# Binding an open strand edge and the greasy surface beside it

An exposed β-strand poses a double chemical problem. Its backbone offers hydrogen bonds that a partner must meet in register, while the side chains around it need a surface of matching shape and polarity. In this target, a tautomerase family protein from Actinomycetes, the strand lies beside a largely hydrophobic helix face, with positive charges at one end.

The target sequence: MPIYTCTTTAQGTLRAGAKGDLAAEITRLHAEIKHVPPAYVNVVFSELPQDSVYVGGAPGSPLLIGGWAHRGHPQ

The starting design, an 87-residue minibinder: SILITLDVKEDGDDIETSVNFLITEPLSLKLIIRVAKSIFLIQELAKSKKARKKAQALIEKANKEQDLEAFVDAIDKLFEEYKKENQ

Predicted complex (target, then binder):
Amino acid sequence: MPIYTCTTTAQGTLRAGAKGDLAAEITRLHAEIKHVPPAYVNVVFSELPQDSVYVGGAPGSPLLIGGWAHRGHPQ
Amino acid sequence: SILITLDVKEDGDDIETSVNFLITEPLSLKLIIRVAKSIFLIQELAKSKKARKKAQALIEKANKEQDLEAFVDAIDKLFEEYKKENQ
């Protein structure tokens, strides 16, 4: 199952409406191109404490977007 | 700034891909969606050793030139070429 993650800090977080829009669009794009049910697509948003994220050695509020996929599982 | 990574672990017929973007500049929601799409496209490209090398080269170029829109455009184009070859 594909997993998309979007990680922010409290100060850099996406508003709830934007999260919903992003998750819906990611789900639509993946399901349409791969011809799989939308229920197979997982999108996870997380928010880290502001003091847990450093960029270039200084505190920062990055947007971390990633995806993990695994293929080739035998029966 | 942007930092894009692609990690691929291959063991026989098993392939595991991890694609990550670290973005420290503001992005529109539209561009964020395009980034998410490119993650999916890179995962597909990574299934072919030839396409994977091309995607890695584009990642290296993007990390150096810091042009995220050019990168997502290039990945879209590479994926269209890949589709034609692997119908």

Each structure and effect reported here rests on computer prediction, not measurement.

The binder's second strand, from Ile15 to Ile23, pairs with the target's strand between Leu63 and Arg71. Its first helix lies along the target's helix from Ala18 to Lys34. Each round edits the parent sequence, meaning the best design so far, and is compared with it.

## The loop leading into the pairing strand

Round 1 tries D13G, and predicted affinity is essentially unchanged. The binder's Asp13 sits in a loop that only grazes the target's Arg71 and Gly72. Glycine does the same, so removing the carboxylate appears to cost little.

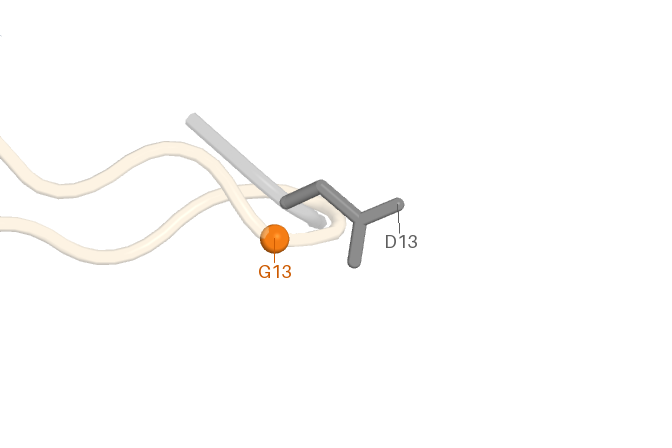
D13G, with no target residue near enough to draw; close-ups show the old side chain in gray, the new in orange and target residues in blue. The close-ups each come from a single predicted structure, whose polar contacts are dashed; the discussion ignores those that don't recur across predictions.

In round 2, D13E also has a neutral predicted effect. Glutamate keeps the charge and adds a methylene, reaching far enough to rest against the target's His73. The starting design remains the parent sequence.

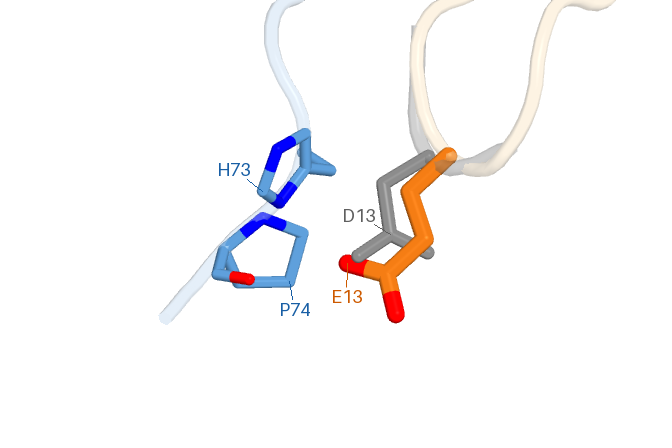
D13E beside the target's His73 and Pro74.

Round 3 makes D14Q, and predicted binding holds steady. At the start of the binder's pairing strand, Asp14 only skims the target from His70 to His73. Glutamine leans on His70 and hydrogen-bonds to it, but such a bond may do little more than replace one with water. The edit is not kept.

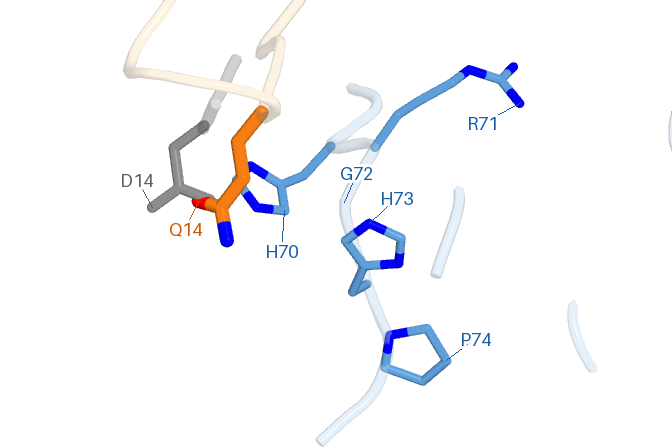
D14Q with the target's stretch from His70 to Pro74.

## The paired strands and the helix alongside

With I23D in round 4, predicted affinity falls. The binder's Ile23 makes a backbone hydrogen bond with the target's Leu63, whereas aspartate has only faint contact with the target's Val55 and Ser61.

The pairing also slips by two residues. Binder Thr17 trades target Ala69 for Gly67, and binder Val19 trades target Gly67 for Ile65. The binder's Ile15 loses its backbone bond to target Arg71, though its Asp14 gains a hydrogen bond to target His70. Aspartate is a poor strand former and is costly to bury, which probably loosens this end of the pairing. The parent sequence keeps isoleucine.

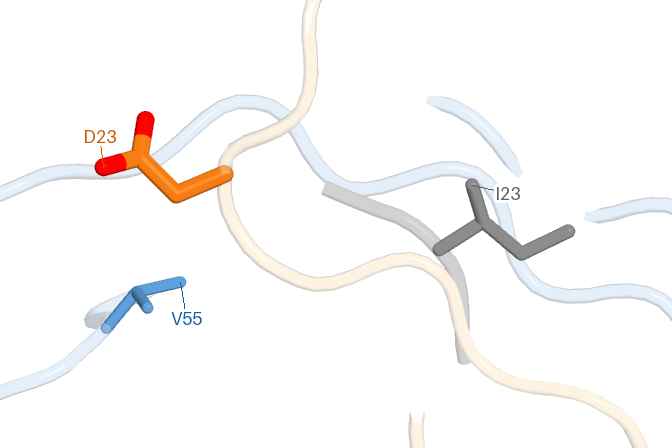
I23D near the target's Val55, with the old binder laid onto the new pose.

Round 5 combines V19L and K47H, with no appreciable change in predicted affinity. Leucine preserves the strand's backbone bond to the target's Gly67. In the binder's first helix, Lys47 lies against target Arg71, close to the like charges of that residue and Lys34. Histidine keeps the Arg71 contact and adds a hydrogen bond. Although that looks more comfortable, neither edit is carried forward.

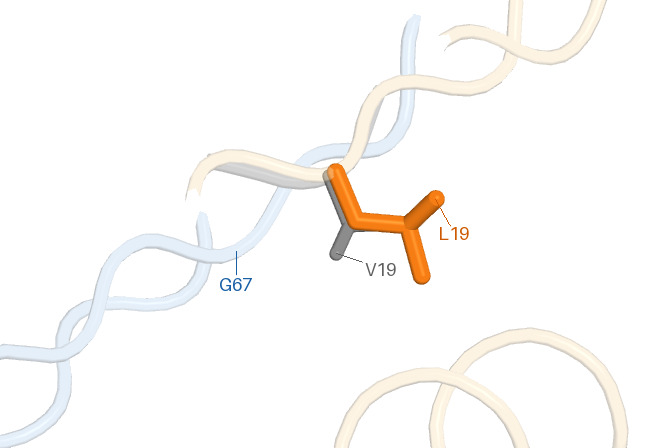
V19L opposite the target's Gly67.

D13Q and L29F, in round 6, leave predicted binding about where it is. The loop glutamine just brushes the target's His73. In the binder's first helix, Leu29 rests on target Ala18, while the larger phenylalanine meets target Asp21 and Leu22 instead. This looks like an even trade, and the parent sequence stays.

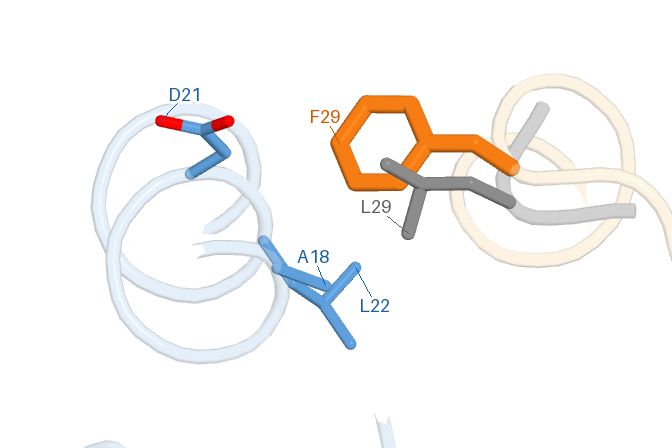
L29F among the target's Ala18, Asp21 and Leu22.

Round 7 pairs V19Y with T24W, and the predicted loss is large. In the parent sequence, Val19 bonds to the backbone of target Gly67, and Thr24, in the following loop, touches target Val55. The edited binder cannot be placed reliably on the target, so it has no new contacts to interpret. The bulky rings may obstruct the pairing, but either edit or both could be responsible. Both are dropped.

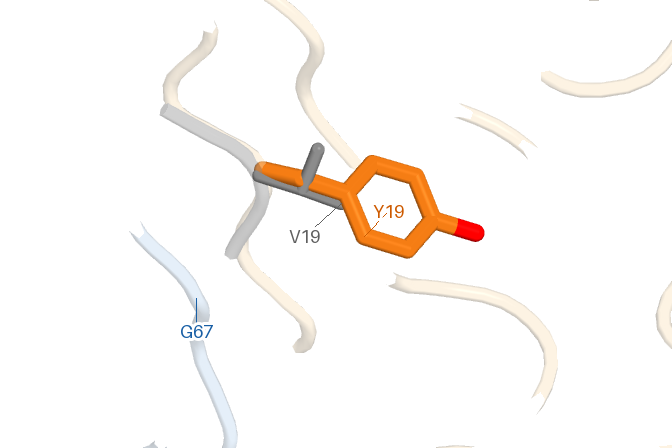
V19Y with the target's Gly67.

Round 8 makes L22F, and predicted affinity rises. The binder's Leu22, on the pairing strand, lies against the target's Pro62 and Leu64. Phenylalanine is modelled here against Pro62, and binder Val35 loses its contact with target Ile65. Aromatic rings often stack well on proline, but the contacts alone do not explain the gain. L22F joins the parent sequence.

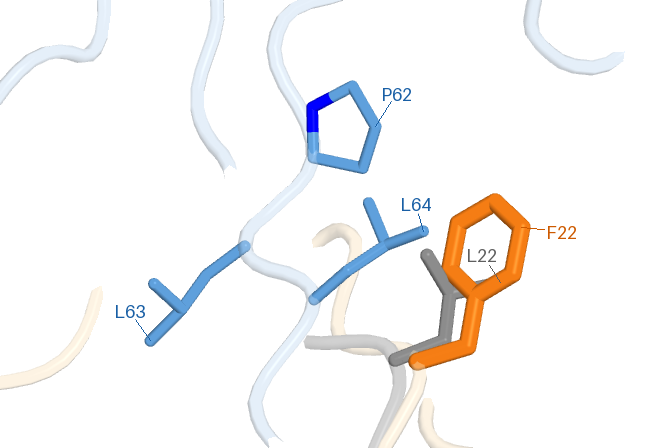
L22F beside the target's Pro62, Leu63 and Leu64.

## Where the two helices meet

Round 9 combines F40I and Q43E, and predicted binding is far stronger. Both positions lie in the binder's first helix. Its Phe40 contacts the target's His30, Ile33 and Lys34. Isoleucine keeps His30 and Ile33, leaves Lys34, and picks up the target's Tyr4 and Leu29.

The binder's Gln43 touches target Ala69 and hydrogen-bonds to target Tyr4 and the Gly67 backbone. Glutamate gives up the Gly67 bond, keeps the other interactions, and settles against Tyr4 and Lys34, forming a salt bridge with the lysine.

Nearby, binder Leu41 now reaches target Ile33, and binder Lys47 is no longer close to target Lys34. Binder Ile33 and Ile39 lose touch with target Leu22 and Gly67, respectively. Plausibly, the smaller hydrophobe makes room while the acid gives Lys34 a charged partner, but neither edit is tested alone. Both enter the parent sequence.

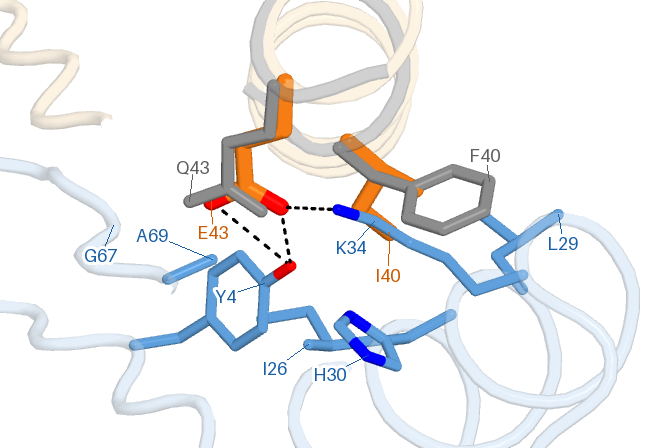
F40I and Q43E among target residues including Tyr4, Leu29, His30, Lys34 and Ala69.

## Around the rim

In round 10, D13N makes no real difference to predicted affinity. Binder Asp13 has glancing contact with the target from Arg71 to His73, and its neutral counterpart stays similarly loose near Arg71 and Gly72. The charge seems dispensable, but the parent sequence retains it.

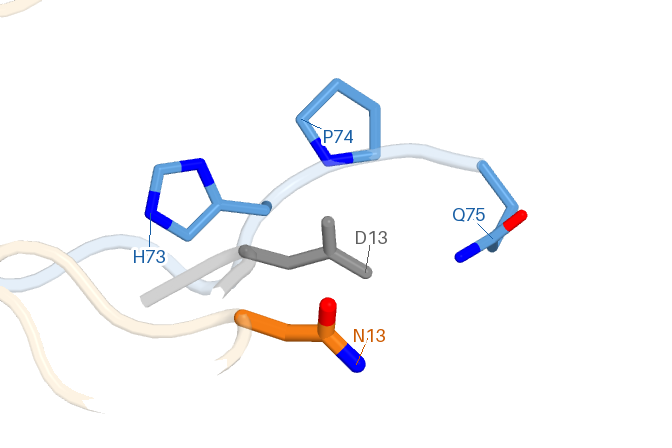
D13N near the target's His73, Pro74 and Gln75.

Round 11 tries D13Y with K37R, and predicted binding stays level. The tyrosine hardly reaches target Arg71, and in the first helix arginine lies on target Leu29 just as lysine does. Binder Ile40 and Phe79 gain contact with target Ile26 and Ile33, respectively. Meanwhile, target Lys34 loses its packing with binder Glu43 and is again near binder Lys47. These shifts may cancel, and neither edit is kept.

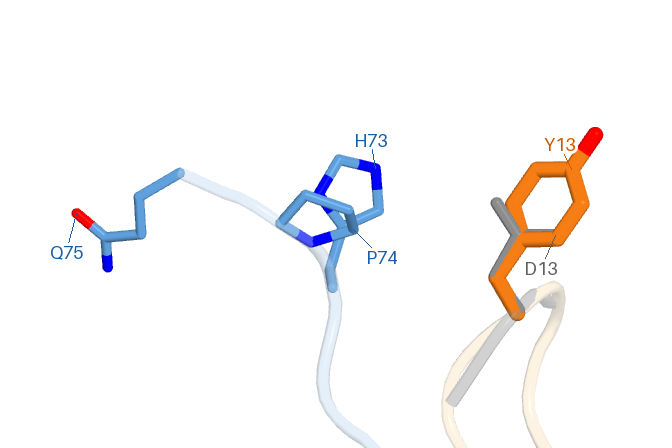
D13Y with the target's His73, Pro74 and Gln75.

K50E and F79Y, in round 12, bring neither a predicted gain nor a loss. Position 50, in the binder's second helix, has no lasting target contact with either charge. In its third helix, either ring at 79 only grazes target Ile33. Both sites seem too peripheral to matter, and the parent sequence stands.

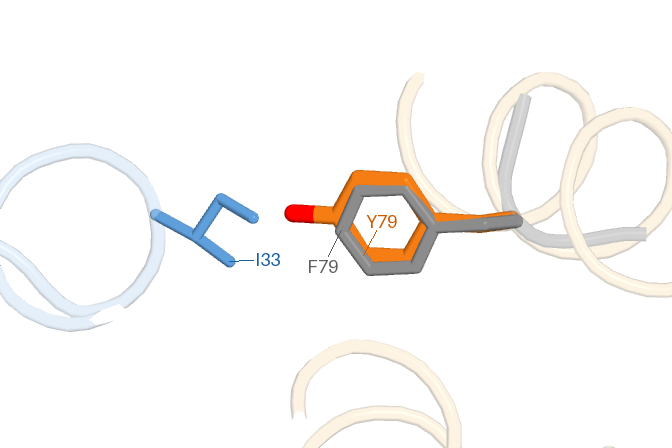
F79Y near the target's Ile33.

Round 13 repeats D13G on the current parent sequence, and the predicted effect is again neutral. Aspartate's light contact with the target from Arg71 to His73 shrinks to a brush with Arg71. The loop seems just as tolerant in this background, and aspartate stays.

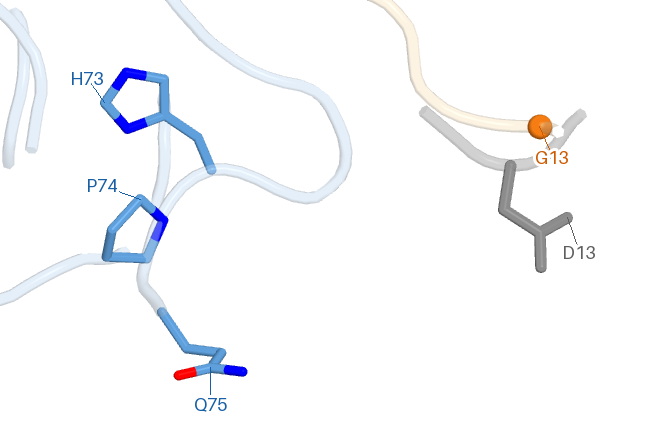
D13G beside the target's His73, Pro74 and Gln75.

With D14E in round 14, predicted affinity hardly moves. Binder Asp14 skims the target from His70 to Gly72, while glutamate rests on His70 and hydrogen-bonds to it. Glutamine behaves alike in round 3, suggesting that this interaction is worth little with or without a charge. The edit is set aside.

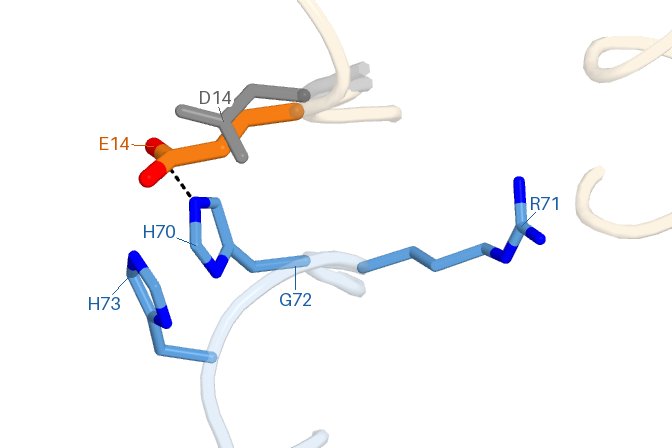
D14E with the target's His70, Arg71, Gly72 and His73.

## Side chains along the target's strand

Round 15 makes N20V and E43D, and predicted binding is comparable to that of the parent sequence. Binder Asn20 is barely in reach of target Ile65 and Gly66, whereas valine sits against target Leu64. Aspartate at 43 loses glutamate's contacts with target Tyr4 and Ala69 but keeps the Lys34 salt bridge, adding a salt bridge and a backbone hydrogen bond with target Arg71. Binder Glu16 loses its hydrogen bond to target Trp68.

Negative charge at 43 may therefore matter more than exact length, although the valine could be masking a cost. Neither edit is adopted.

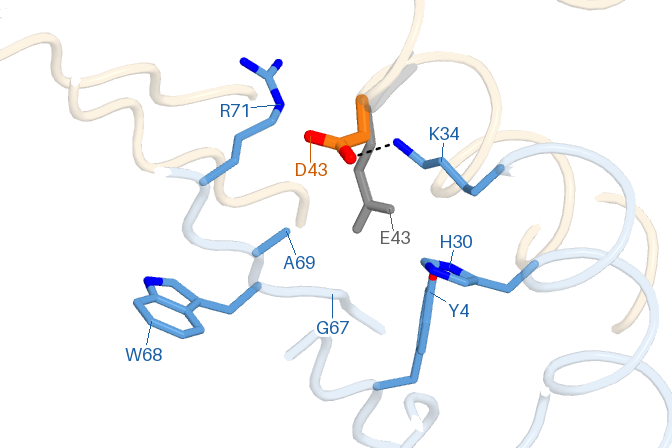
E43D among target residues including Tyr4, Lys34, Ala69 and Arg71.

S18K, in round 16, leaves predicted affinity much the same. The binder's Ser18 lightly touches target Gly67 and Trp68, and lysine's long chain lies against the tryptophan. Indole rings can suit lysine, but restraining so flexible a side chain may offset the benefit. Serine remains.

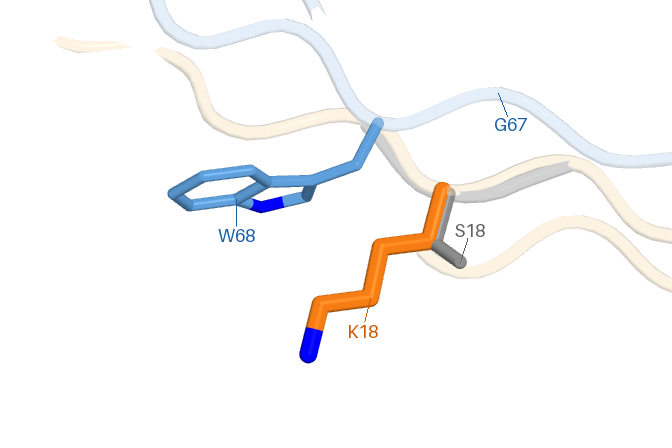
S18K beside the target's Gly67 and Trp68.

Round 17 pairs I15Y with F21M, for a negligible predicted effect. Tyrosine keeps isoleucine's backbone bond and packing with target Arg71. Methionine keeps the backbone bond to target Ile65 but loses phenylalanine's packing there. As in round 11, binder Ile40 and Phe79 pick up target Ile26 and Ile33, and binder Glu43 stops pressing on target Lys34. The intact pairing probably explains the tolerance. Neither edit is retained.

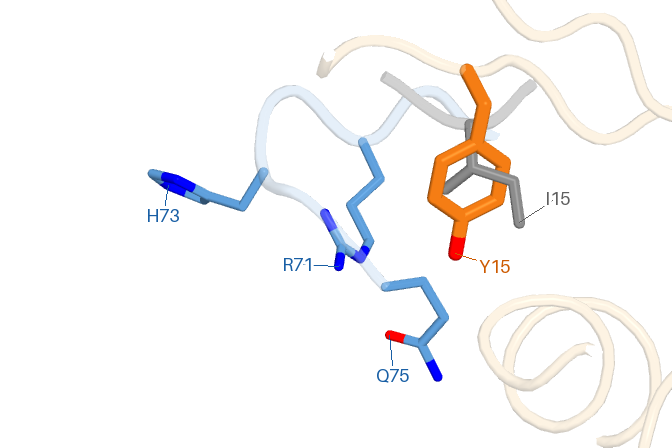
I15Y with the target's Arg71, His73 and Gln75.

## The binder's second helix

Round 18 tries A55V, and predicted binding is effectively unaltered. Neither alanine nor the bulkier valine makes consistent contact with the target from this position, and the parent sequence keeps alanine.

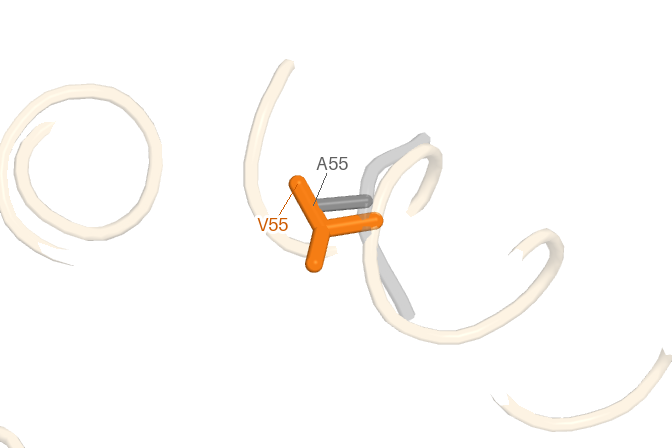
A55V, with no target residue close enough to draw.

## What this target wants from a binder

The best design overall comes from round 9 and carries L22F, F40I and Q43E. Its predicted affinity is far higher than the starting design's, and its interface is modelled with confidence.

Its sequence: SILITLDVKEDGDDIETSVNFFITEPLSLKLIIRVAKSIILIEELAKSKKARKKAQALIEKANKEQDLEAFVDAIDKLFEEYKKENQ

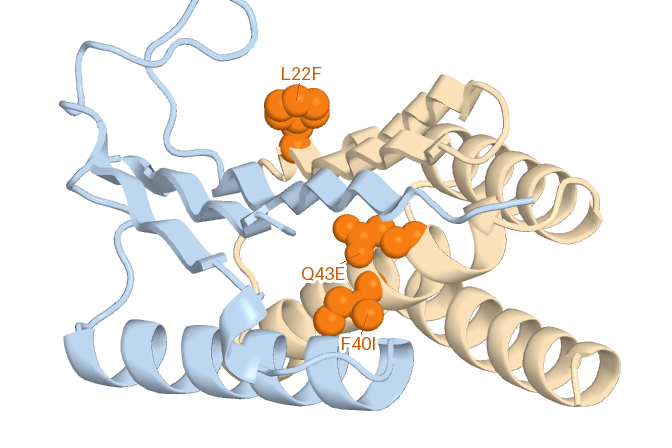
The whole final complex, with the target in pale blue, the binder in pale orange and side chains that differ from the start as orange spheres.

The predictions favor a strand held in register, with binder positions 15, 17, 19, 21 and 23 bonding to the backbone of target Arg71, Ala69, Gly67, Ile65 and Leu63. Several side chains along it can vary, but isoleucine is preferred to aspartate at 23. At binder position 22, phenylalanine is preferred to leucine, though its exact partner is uncertain: target Pro62 in round 8, and Leu64 in the final model.

On the binder's first helix, hydrophobic residues at 29, 32, 36, 39, 40 and 41 cover the target's greasy surface. The favored combination puts isoleucine at 40 and an acid at 43, which joins binder Glu44 in pairing with target Lys34.

The predictions argue against aspartate at binder position 23 and against large aromatics at 19 and 24 together. They offer little reward for the rim edits tried at 13 and 14, even when a new contact appears.